The target is a carboxypeptidase regulatory-like domain-containing protein from Planctomycetota.

Target sequence: MPRWNLIRTAWTLAVLATLAAWVGCGSGGRETIEVQGVVTLDGQPLADAGVMFSGPEGGSPVATRTDASGAFTVRAVPGSSQVAVSKTETSGGAPPQDDGTMPADGGKVQVKALVPAKYADFRTSGLTVDVASGMEPVRLELTSK

Starting minibinder sequence: SIKEKILKYVKKLFEKYSDKEAQKYYEKMIESMLEEYEPKSFSYASSKDEEDGEEYYTISIENDKGIFILGFSENGISFYFLQQ

In silico complex, binder last:
Amino acid sequence: MPRWNLIRTAWTLAVLATLAAWVGCGSGGRETIEVQGVVTLDGQPLADAGVMFSGPEGGSPVATRTDASGAFTVRAVPGSSQVAVSKTETSGGAPPQDDGTMPADGGKVQVKALVPAKYADFRTSGLTVDVASGMEPVRLELTSK
Amino acid sequence: SIKEKILKYVKKLFEKYSDKEAQKYYEKMIESMLEEYEPKSFSYASSKDEEDGEEYYTISIENDKGIFILGFSENGISFYFLQQ
């Protein structure tokens, strides 16, 4: 009974609109490589999770979301990237959306992490990907413990 | 500026956690993101997990191309991008 107020997380949006980060546009001066991969948690596909790559020079991270099968595609800078993965469930409020002003109207938002928090921090995730032309699809295998 | 306001708020959040190494790492990353991702508006929210009481803070940064969300808690920092 305490859980019947279950909520949609601010981080879980329409599954259909998963797009790679456009920061740094393909037309810019940065060279990027398309990276494909999957994310699992305890061997199960992790849908609708945020996946972020921080390149070797520490510039802007790039981010994407996994689809229903746990798959993602992102354009990342060549070299060794630190990777972070996060998925949360929110309650009591609305995700940041079209109105552009969430905190004042959303009230108190309650958040529950659906993966261990260490994965959401580049410094503690233990996840790295060597981004190179012709690379194999990556597997980001998370554990709940 | 919006960028300066965002960075000031981010600095305040890191001061709550007393982790200077994390602050140096992420402030530089966020500055780079804000230079590339020119914000037009931002907002923030706070929340508390019902089961364990963890406080969670979000900053939503928006322009014409989408919404970039920075999440902060005592257990980590997260980044999301939501295209419109």
């Amino acid at each position: 009974m305490p859980r019947w107020n279950l909520i949609r997380t601010a981080w879980t949006l329409a599954v259909l609109a998963t797009l790679a980060a456009w920061v740094g546009c393909g037309s810019g001066g940065r060279e990027t490589i398309e990276v494909q991969g999957v994310v699992t948690l305890d061997g199960q596909p992790l849908a609708d999770a945020g996946v972020m790559f921080s390149g070797p020079e520490g510039g802007s991270p790039v981010a994407t979301r996994t689809d229903a099968s746990g798959a993602f595609t992102v354009r990342a800078v060549p070299g060794s990237s630190q990777v972070a993965v996060s998925k949360t469930e929110t309650s009591g409020g609305a995700p940041p959306q079209d109105d552009g002003t969430m905190p004042a109207d959303g009230g108190k938002v309650q958040v529950k992490a659906l993966v261990p928090a260490k994965y959401a921090d580049f410094r503690t995730s233990g996840l790295t990907v060597d981004v190179a032309s012709g690379m194999e699809p990556v597997r980001l295998e998370l554990t709940s413990k | 500026s919006i960028k300066e306001k965002i960075l000031k708020y981010v600095k305040k959040l890191f001061e709550k956690y007393s982790d200077k190494e994390a602050q140096k790492y992420y402030e530089k990353m966020i500055e780079s993101m804000l230079e590339e991702y020119e914000p037009k508006s931002f907002s923030y929210a706070s929340s508390k997990d019902e089961e364990d009481g963890e406080e969670y803070y979000t900053i939503s940064i928006e322009n014409d191309k989408g919404i970039f969300i920075l999440g902060f808690s005592e257990n980590g920092i997260s980044f999301y991008f939501l295209q419109q």

All structures and binding effects here are computed estimates that only experiments could confirm.

Q: Suppose someone makes E36H, D49V, K65M and I77Y in the starting binder, the initial parent. Glu36 hydrogen-bonds to target Ser60, Asp49 grazes target Val111 and Lys112, Lys65 has no stable partner, and Ile77 brushes target Ala120 and Asp121. Is that an upgrade?

A: No, a predicted downgrade, and the variant cannot be placed reliably on the target. Losing Glu36's hydrogen bond may contribute, but this trial cannot separate the edits.

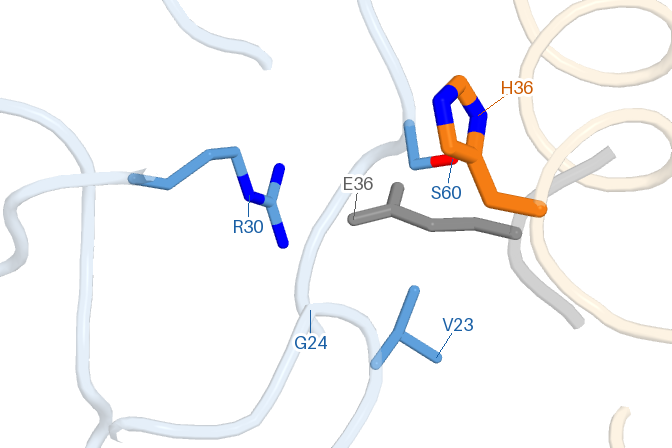
E36H near target Arg30 and Ser60, with the old side chain gray, the new one orange and target residues blue. These views use one predicted model apiece and draw its polar contacts as dashes; the text follows the consensus of the predictions, so the two can differ.

Q: If Y25F and A45V are made, does binding suffer? Binder Tyr25 rests against target Phe122 and Arg123, while Ala45 has no regular contact.

A: No, predicted binding holds about steady, though the docking is uncertain. Phenylalanine keeps the aromatic ring, which may be enough in this parent.

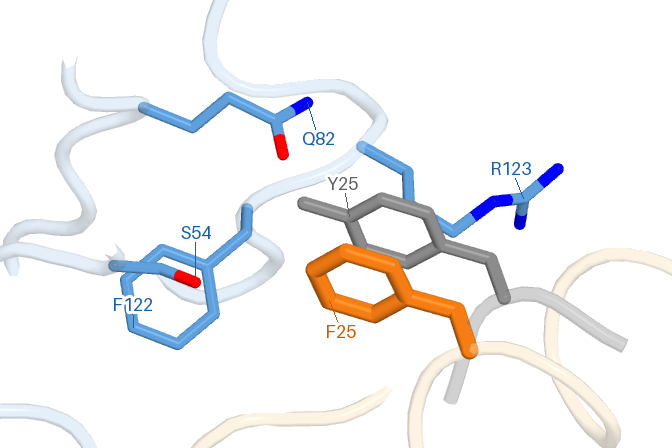
Y25F beside target Ser54, Phe122 and Arg123.

Q: Binder Asp49 skims target Val111 and Lys112, and Phe79 leans on target Met52. True or false: a D49T, F79R variant outperforms the parent.

A: False, it is predicted to underperform, and no dependable complex emerges. Arginine's charge may suit the greasy Met52 poorly, although D49T could share the blame.

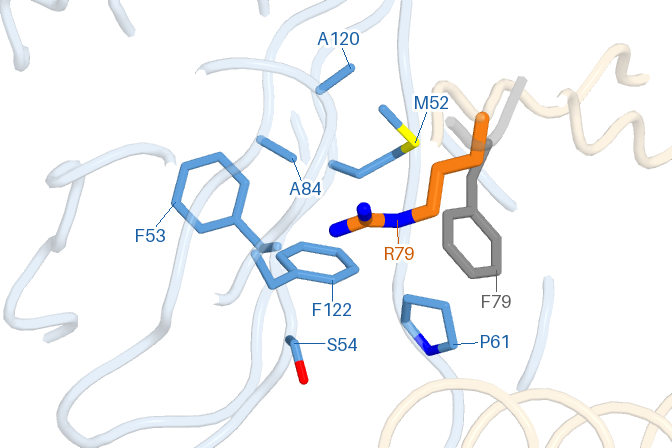
F79R among target Met52, Ala120 and Phe122.

Q: How do M29W and Q83R look for binding? Binder Met29 lies against target Pro61 and Phe122, and Gln83 makes no lasting contact.

A: Poor; predicted binding deteriorates and the arrangement is unresolved. Tryptophan may be too bulky for the space that flexible methionine occupies, but it is not tested alone.

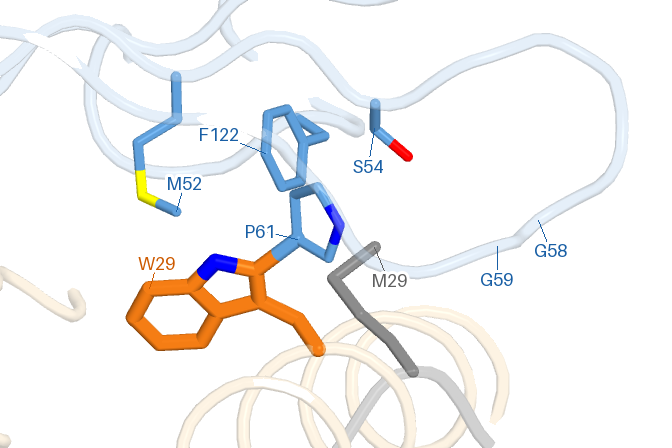
M29W near target Gly58, Pro61 and Phe122.

Q: Suppose K48E and L82F are swapped in, where binder Lys48 grazes target Val109 and Gln110 and Leu82 sits against target Arg65. Is that an upgrade?

A: No, more of a wash in the prediction. With no trustworthy placement, the contacts cannot explain why a charge reversal and a larger side chain change so little.

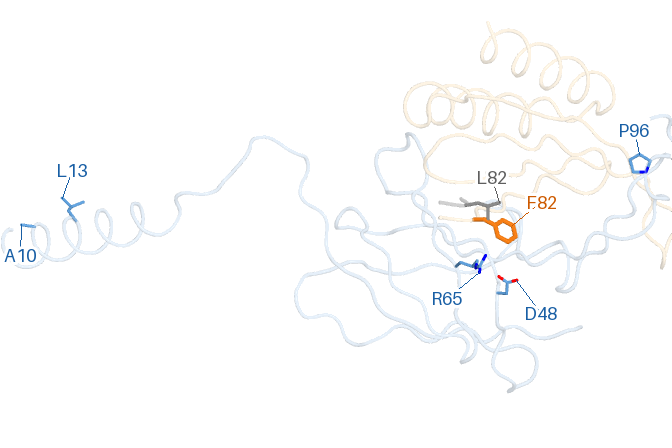
L82F near target Asp48 and Arg65.

Q: If A45L and F68E replace two binder strand residues that have no consistent target contact, does binding suffer?

A: Yes, it is expected to suffer, and the binding mode is unclear. Lost contacts offer no explanation, though a charge in place of phenylalanine might unsettle the binder's own sheet.

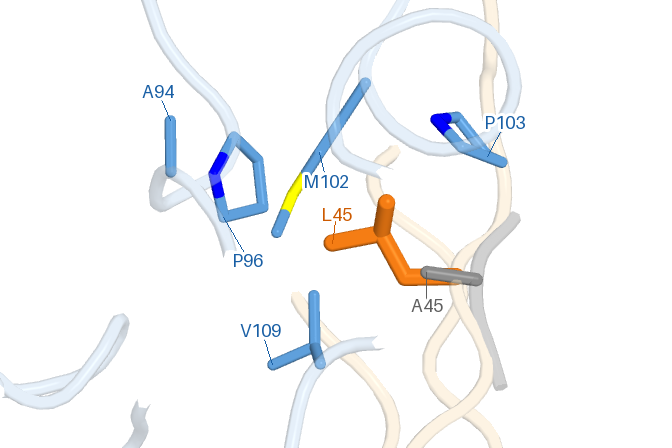
A45L near target Pro103 and Val109.

Q: Binder Ala45 has no firm partner, and Ile77 just reaches target Ala120 and Asp121. True or false: an A45I, I77M variant outperforms the parent.

A: False, the two roughly tie in the prediction, with the new contacts uncertain. Both edits keep nonpolar side chains at positions that seem to contribute little here.

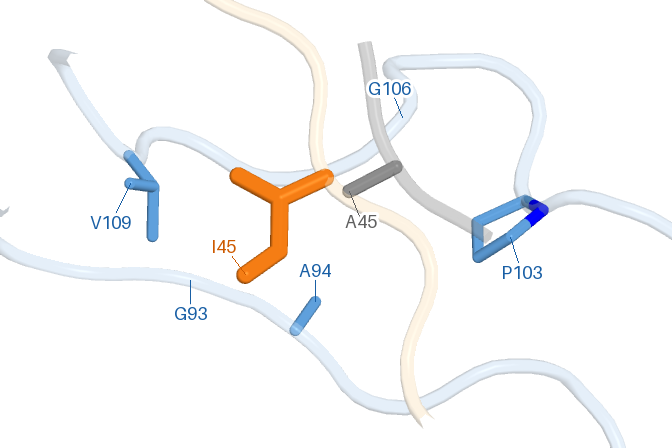
A45I near target Pro103 and Val109.

Q: How do Y80H and Q83I look? Binder Tyr80 covers target Gly50 and Ser86, while Gln83 has no regular partner.

A: Unremarkable, with predicted binding about unchanged. The binder shifts, bringing His80 against target Thr88 and Ile83 lightly against target Ala63 and Arg65. Binder Tyr26 and Phe79 gain hydrogen bonds to the target backbone, while Glu36 and Ser47 lose their bonds to target Ser60 and Val109. These changes may cancel, and the starting design remains the parent.

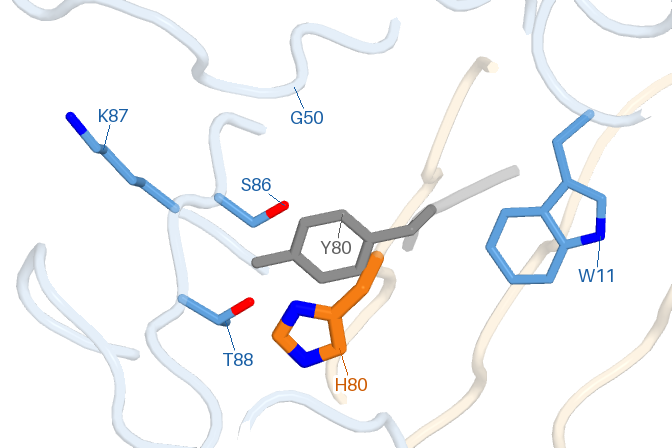
Y80H beside target Gly50, Ser86 and Thr88.

Q: Suppose K5R and S78K go in. Binder Lys5 has no stable contact, and Ser78 only brushes target Ser86 and Ala120. Is that an upgrade?

A: Yes, a large predicted upgrade, and this becomes the parent. Arg5 reaches target Gly100, and Lys78 lies along target Ala117, Ala120 and Asp121. Lysine plausibly fits because its hydrocarbon stem can cover alanines while its charge approaches aspartate, though neither edit is isolated.

The binder also repositions. Its Phe68 meets target Ala63, Phe79 pairs backbones with target Ala120, and Tyr26 bonds to the backbone of target Arg123. The bond from binder Glu36 to target Ser60 is among the losses.

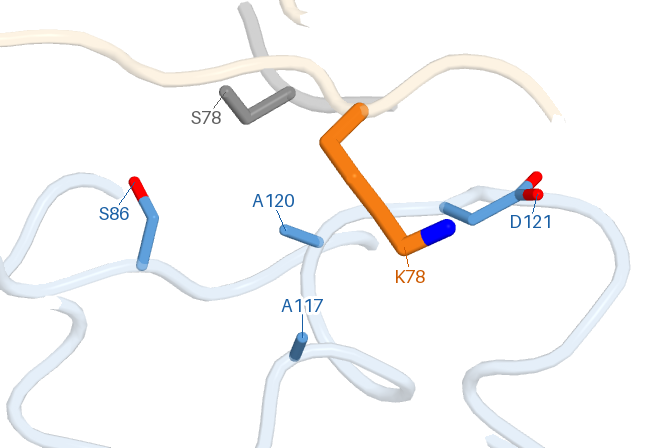
S78K beside target Ala117, Ala120 and Asp121.

Q: If M29V, A45T, S46F and Q83A are made, does binding suffer? In this parent, Met29 touches target Pro61 and Phe122, Ala45 meets target Val109, Ser46 pairs backbones with target Gly107, and Gln83 grazes target Arg65.

A: Yes, predicted binding suffers badly, and no credible docking remains. Changing neighbors 45 and 46 together might disturb that strand's fit, but the cause is unresolved.

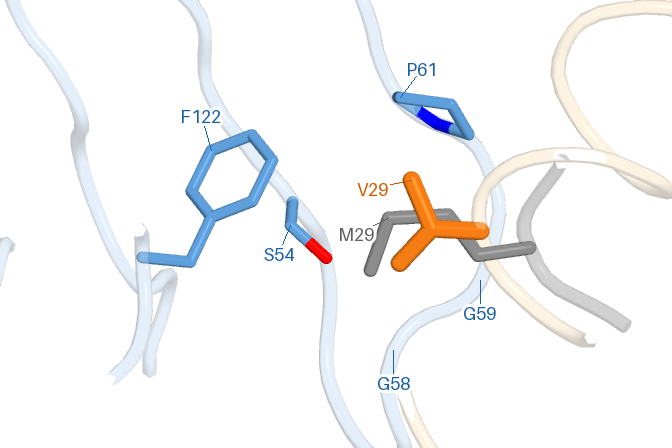
M29V near target Gly58, Pro61 and Phe122.

Q: True or false: a variant with M29W, I77D, K78Y and F79M outperforms the parent. Binder Met29 contacts target Pro61 and Phe122, and Ile77 skims target Ala120 and Asp121. Lys78 lines target Ala117, Ala120 and Asp121, while Phe79 bonds to the backbone of target Ala120 and touches target Phe122.

A: False, it is predicted to underperform by far, without a settled position. Removing a positive charge and adding a negative one near target Asp121 is a plausible cost, as is tryptophan's bulk.

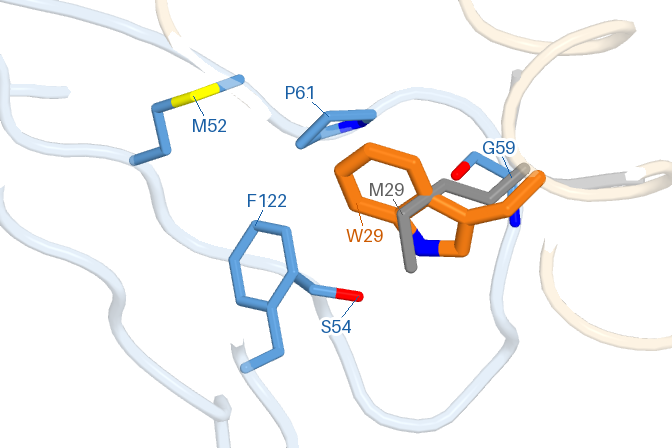
M29W near target Met52, Pro61 and Phe122.

Q: How do M33L and Q83A look, given that binder Met33 rests on target Pro61 and Gln83 lightly meets target Arg65?

A: Very poor; predicted binding deteriorates sharply, and the complex is ill defined. The modest contacts at stake do not explain so large a drop.

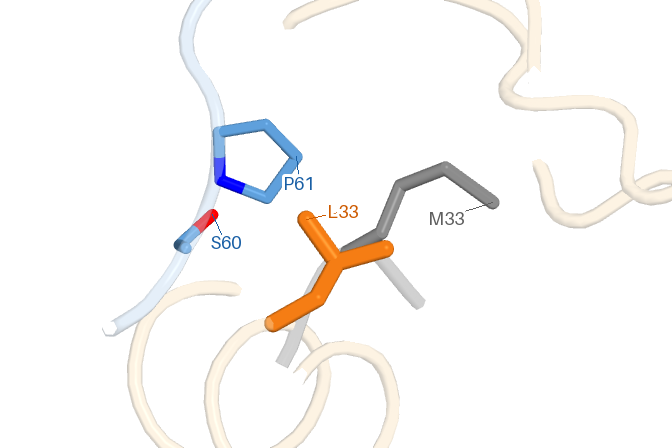
M33L beside target Ser60 and Pro61.

Q: Suppose S43G and S46F are introduced. Binder Ser43 touches target Pro96, and Ser46 shares a backbone hydrogen bond with target Gly107. Is that an upgrade?

A: No, a steep predicted downgrade, with no reliable placement. Glycine can loosen a strand and phenylalanine adds bulk, so the pair may disturb this edge in this parent.

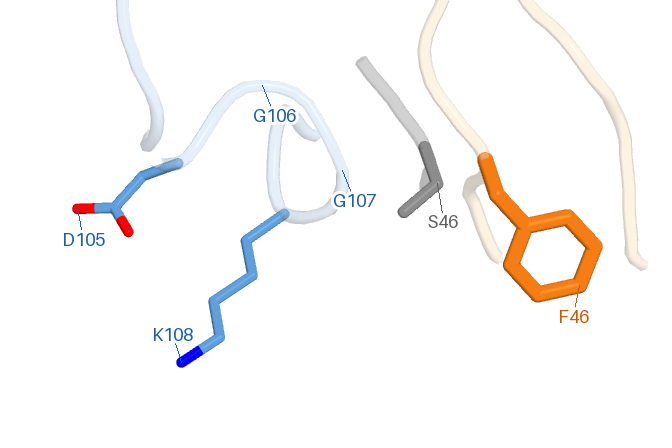
S46F near target Gly107 and Lys108.

Q: If E36L, F42I, Y57T and Q83A are made, does binding suffer? Binder Glu36 lies against target Ser60, Phe42 against target Gly100 and Gln83 faintly against target Arg65, while Tyr57 has no stable partner.

A: Yes, heavily, by the prediction, and the docking is doubtful. Losing an acid and shrinking two aromatic strand residues could affect both interface and fold.

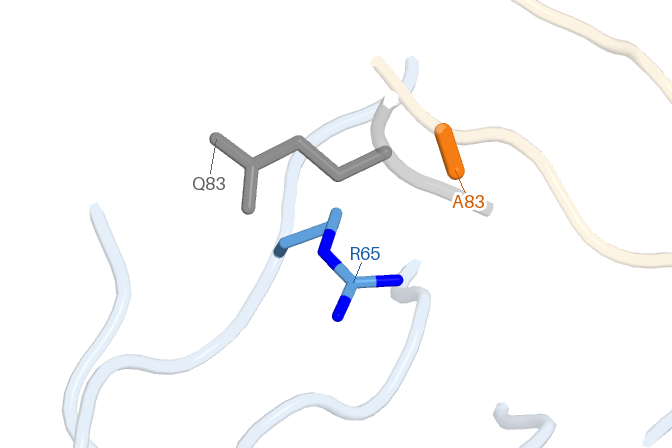
Q83A beside target Arg65.

Q: Binder Met29 sits against target Pro61 and Phe122, and Ser46 pairs backbones with target Gly107. True or false: a variant with just M29V and S46F outperforms the parent.

A: True, it is predicted to outperform it and becomes the parent. Val29 nestles against target Gly58 and Phe122, while Phe46 only grazes target Val109. Binder Ala22 gains contact with target Arg123 and Tyr25 with target Phe122, though Arg5 and Tyr26 give up some contacts.

Compact valine may let its helix settle against the target's glycine-rich loop. The same pair fares far worse alongside A45T and Q83A, so its benefit depends on context.

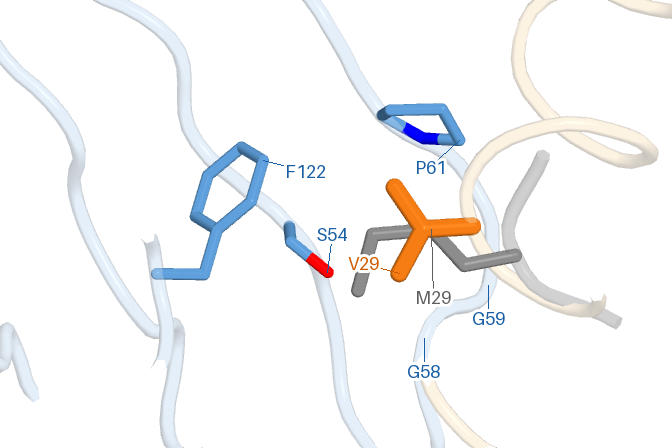
M29V among target Gly58, Pro61 and Phe122.

Q: How do M33L, S43G, S60V and Q83A look? Binder Met33 now only skims target Met52 and Pro61, Ser43 touches target Pro96, Ser60 has no regular contact, and Gln83 leans on target Arg65.

A: Promising: predicted binding improves, and all these edits carry forward. Leu33 sits more fully against target Met52 and Pro61, a nonpolar patch that should suit it. Gly43 and Val60 make no lasting contact, and Ala83 just reaches target Arg65. M33L with Q83A fares far worse in the previous parent, so the gain seems to need the accompanying or inherited edits.

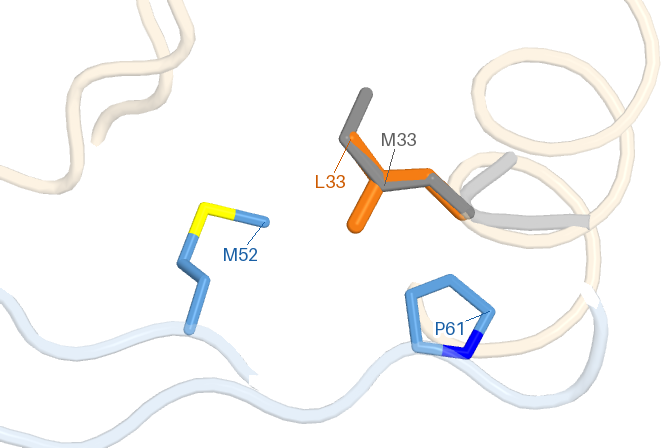
M33L beside target Met52 and Pro61.

Q: Suppose I2K and E51F are swapped in. Binder Ile2 has no consistent target contact, and Glu51 brushes target Ala113. Is that an upgrade?

A: No, a large predicted downgrade, leaving the binding mode uncertain. The contacts do not account for it, though a new helix charge or a greasy loop residue might destabilize the binder.

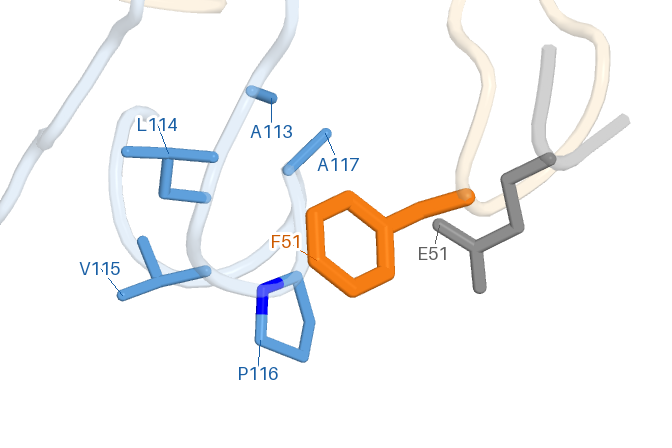
E51F near target Ala113, Val115 and Pro116.

Q: If E51F is paired with F81V, does binding suffer? Binder Glu51 grazes target Ala113, while Phe81 spans target Met52, Ala63, Thr64 and Arg65, with a backbone hydrogen bond to Arg65.

A: Yes, predicted binding suffers greatly, and no convincing complex forms. Valine probably cannot cover the ring's broad footprint, but E51F appears in both of these steep drops and may be responsible.

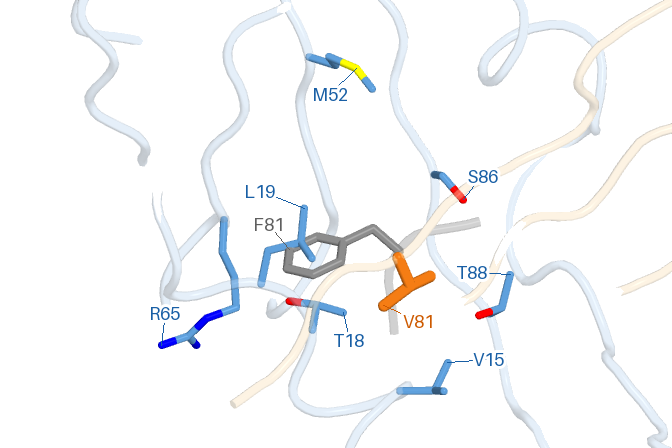
F81V near target Met52, Arg65 and Ser86.

Q: True or false: a variant with R5K, Y25N, F46Y and I77M outperforms the parent. Binder Arg5 bonds to the backbone of target Asp99. Tyr25 hydrogen-bonds to target Ser54 and touches target Glu57, Gly58, Phe122 and Arg123. Phe46 skims target Lys108 and Val109, and Ile77's backbone bonds to target Asp121.

A: False, it is predicted to fall far short, and its placement is unreliable. Asparagine lacks tyrosine's reach and surface, and lysine may not reproduce arginine's bond, though no edit is isolated.

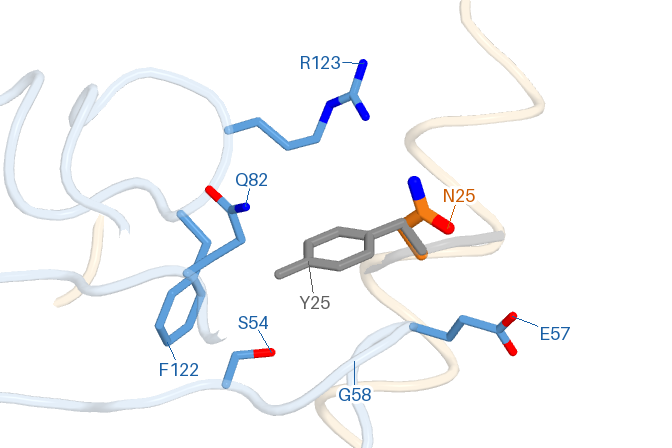
Y25N among target Ser54, Gly58, Phe122 and Arg123.

The best design overall carries K5R, M29V, M33L, S43G, S46F, S60V, S78K and Q83A. It is predicted to bind far better than the start, with a confidently modelled interface.

Final sequence: SIKERILKYVKKLFEKYSDKEAQKYYEKVIESLLEEYEPKSFGYAFSKDEEDGEEYYTIVIENDKGIFILGFSENGIKFYFLAQ

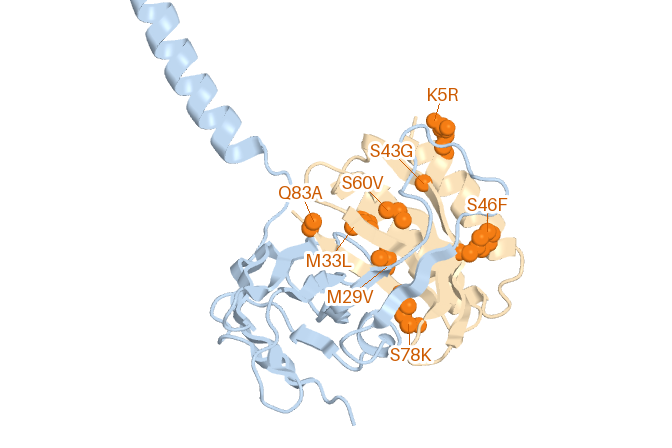
The final complex, with the target pale blue, the binder pale orange and side chains that differ from the start as orange spheres.

For this target, the predictions favor a binder whose second helix and fourth strand carry the interface. On the helix, they favor aromatics at 25 and 26 against target Phe122, Arg123 and Asp121, with hydroxyls available for hydrogen bonds. Compact nonpolar residues suit 29 and 33, facing target Gly58, Phe122, Met52 and Pro61. An acid at 36 forms a salt bridge with target Arg30.

On the strand, they favor a long, positive side chain at 78 beside target Ala117, Ala120 and Asp121. Aromatics at 79 to 81 cover target Phe122, Ser86, Thr88, Met52 and Arg65, supported by backbone hydrogen bonds. Elsewhere, binder Arg5 reaches the backbone of target Asp99, and binder Phe68 covers target Met52 and Ala63.

The predictions disfavor combinations that put tryptophan at binder position 29, phenylalanine at 51, charges at 68, 77 or 79, or small residues at 25 or 81. Each of these was tested only alongside other edits, and edits that fare badly in one combination can be part of a predicted gain in another.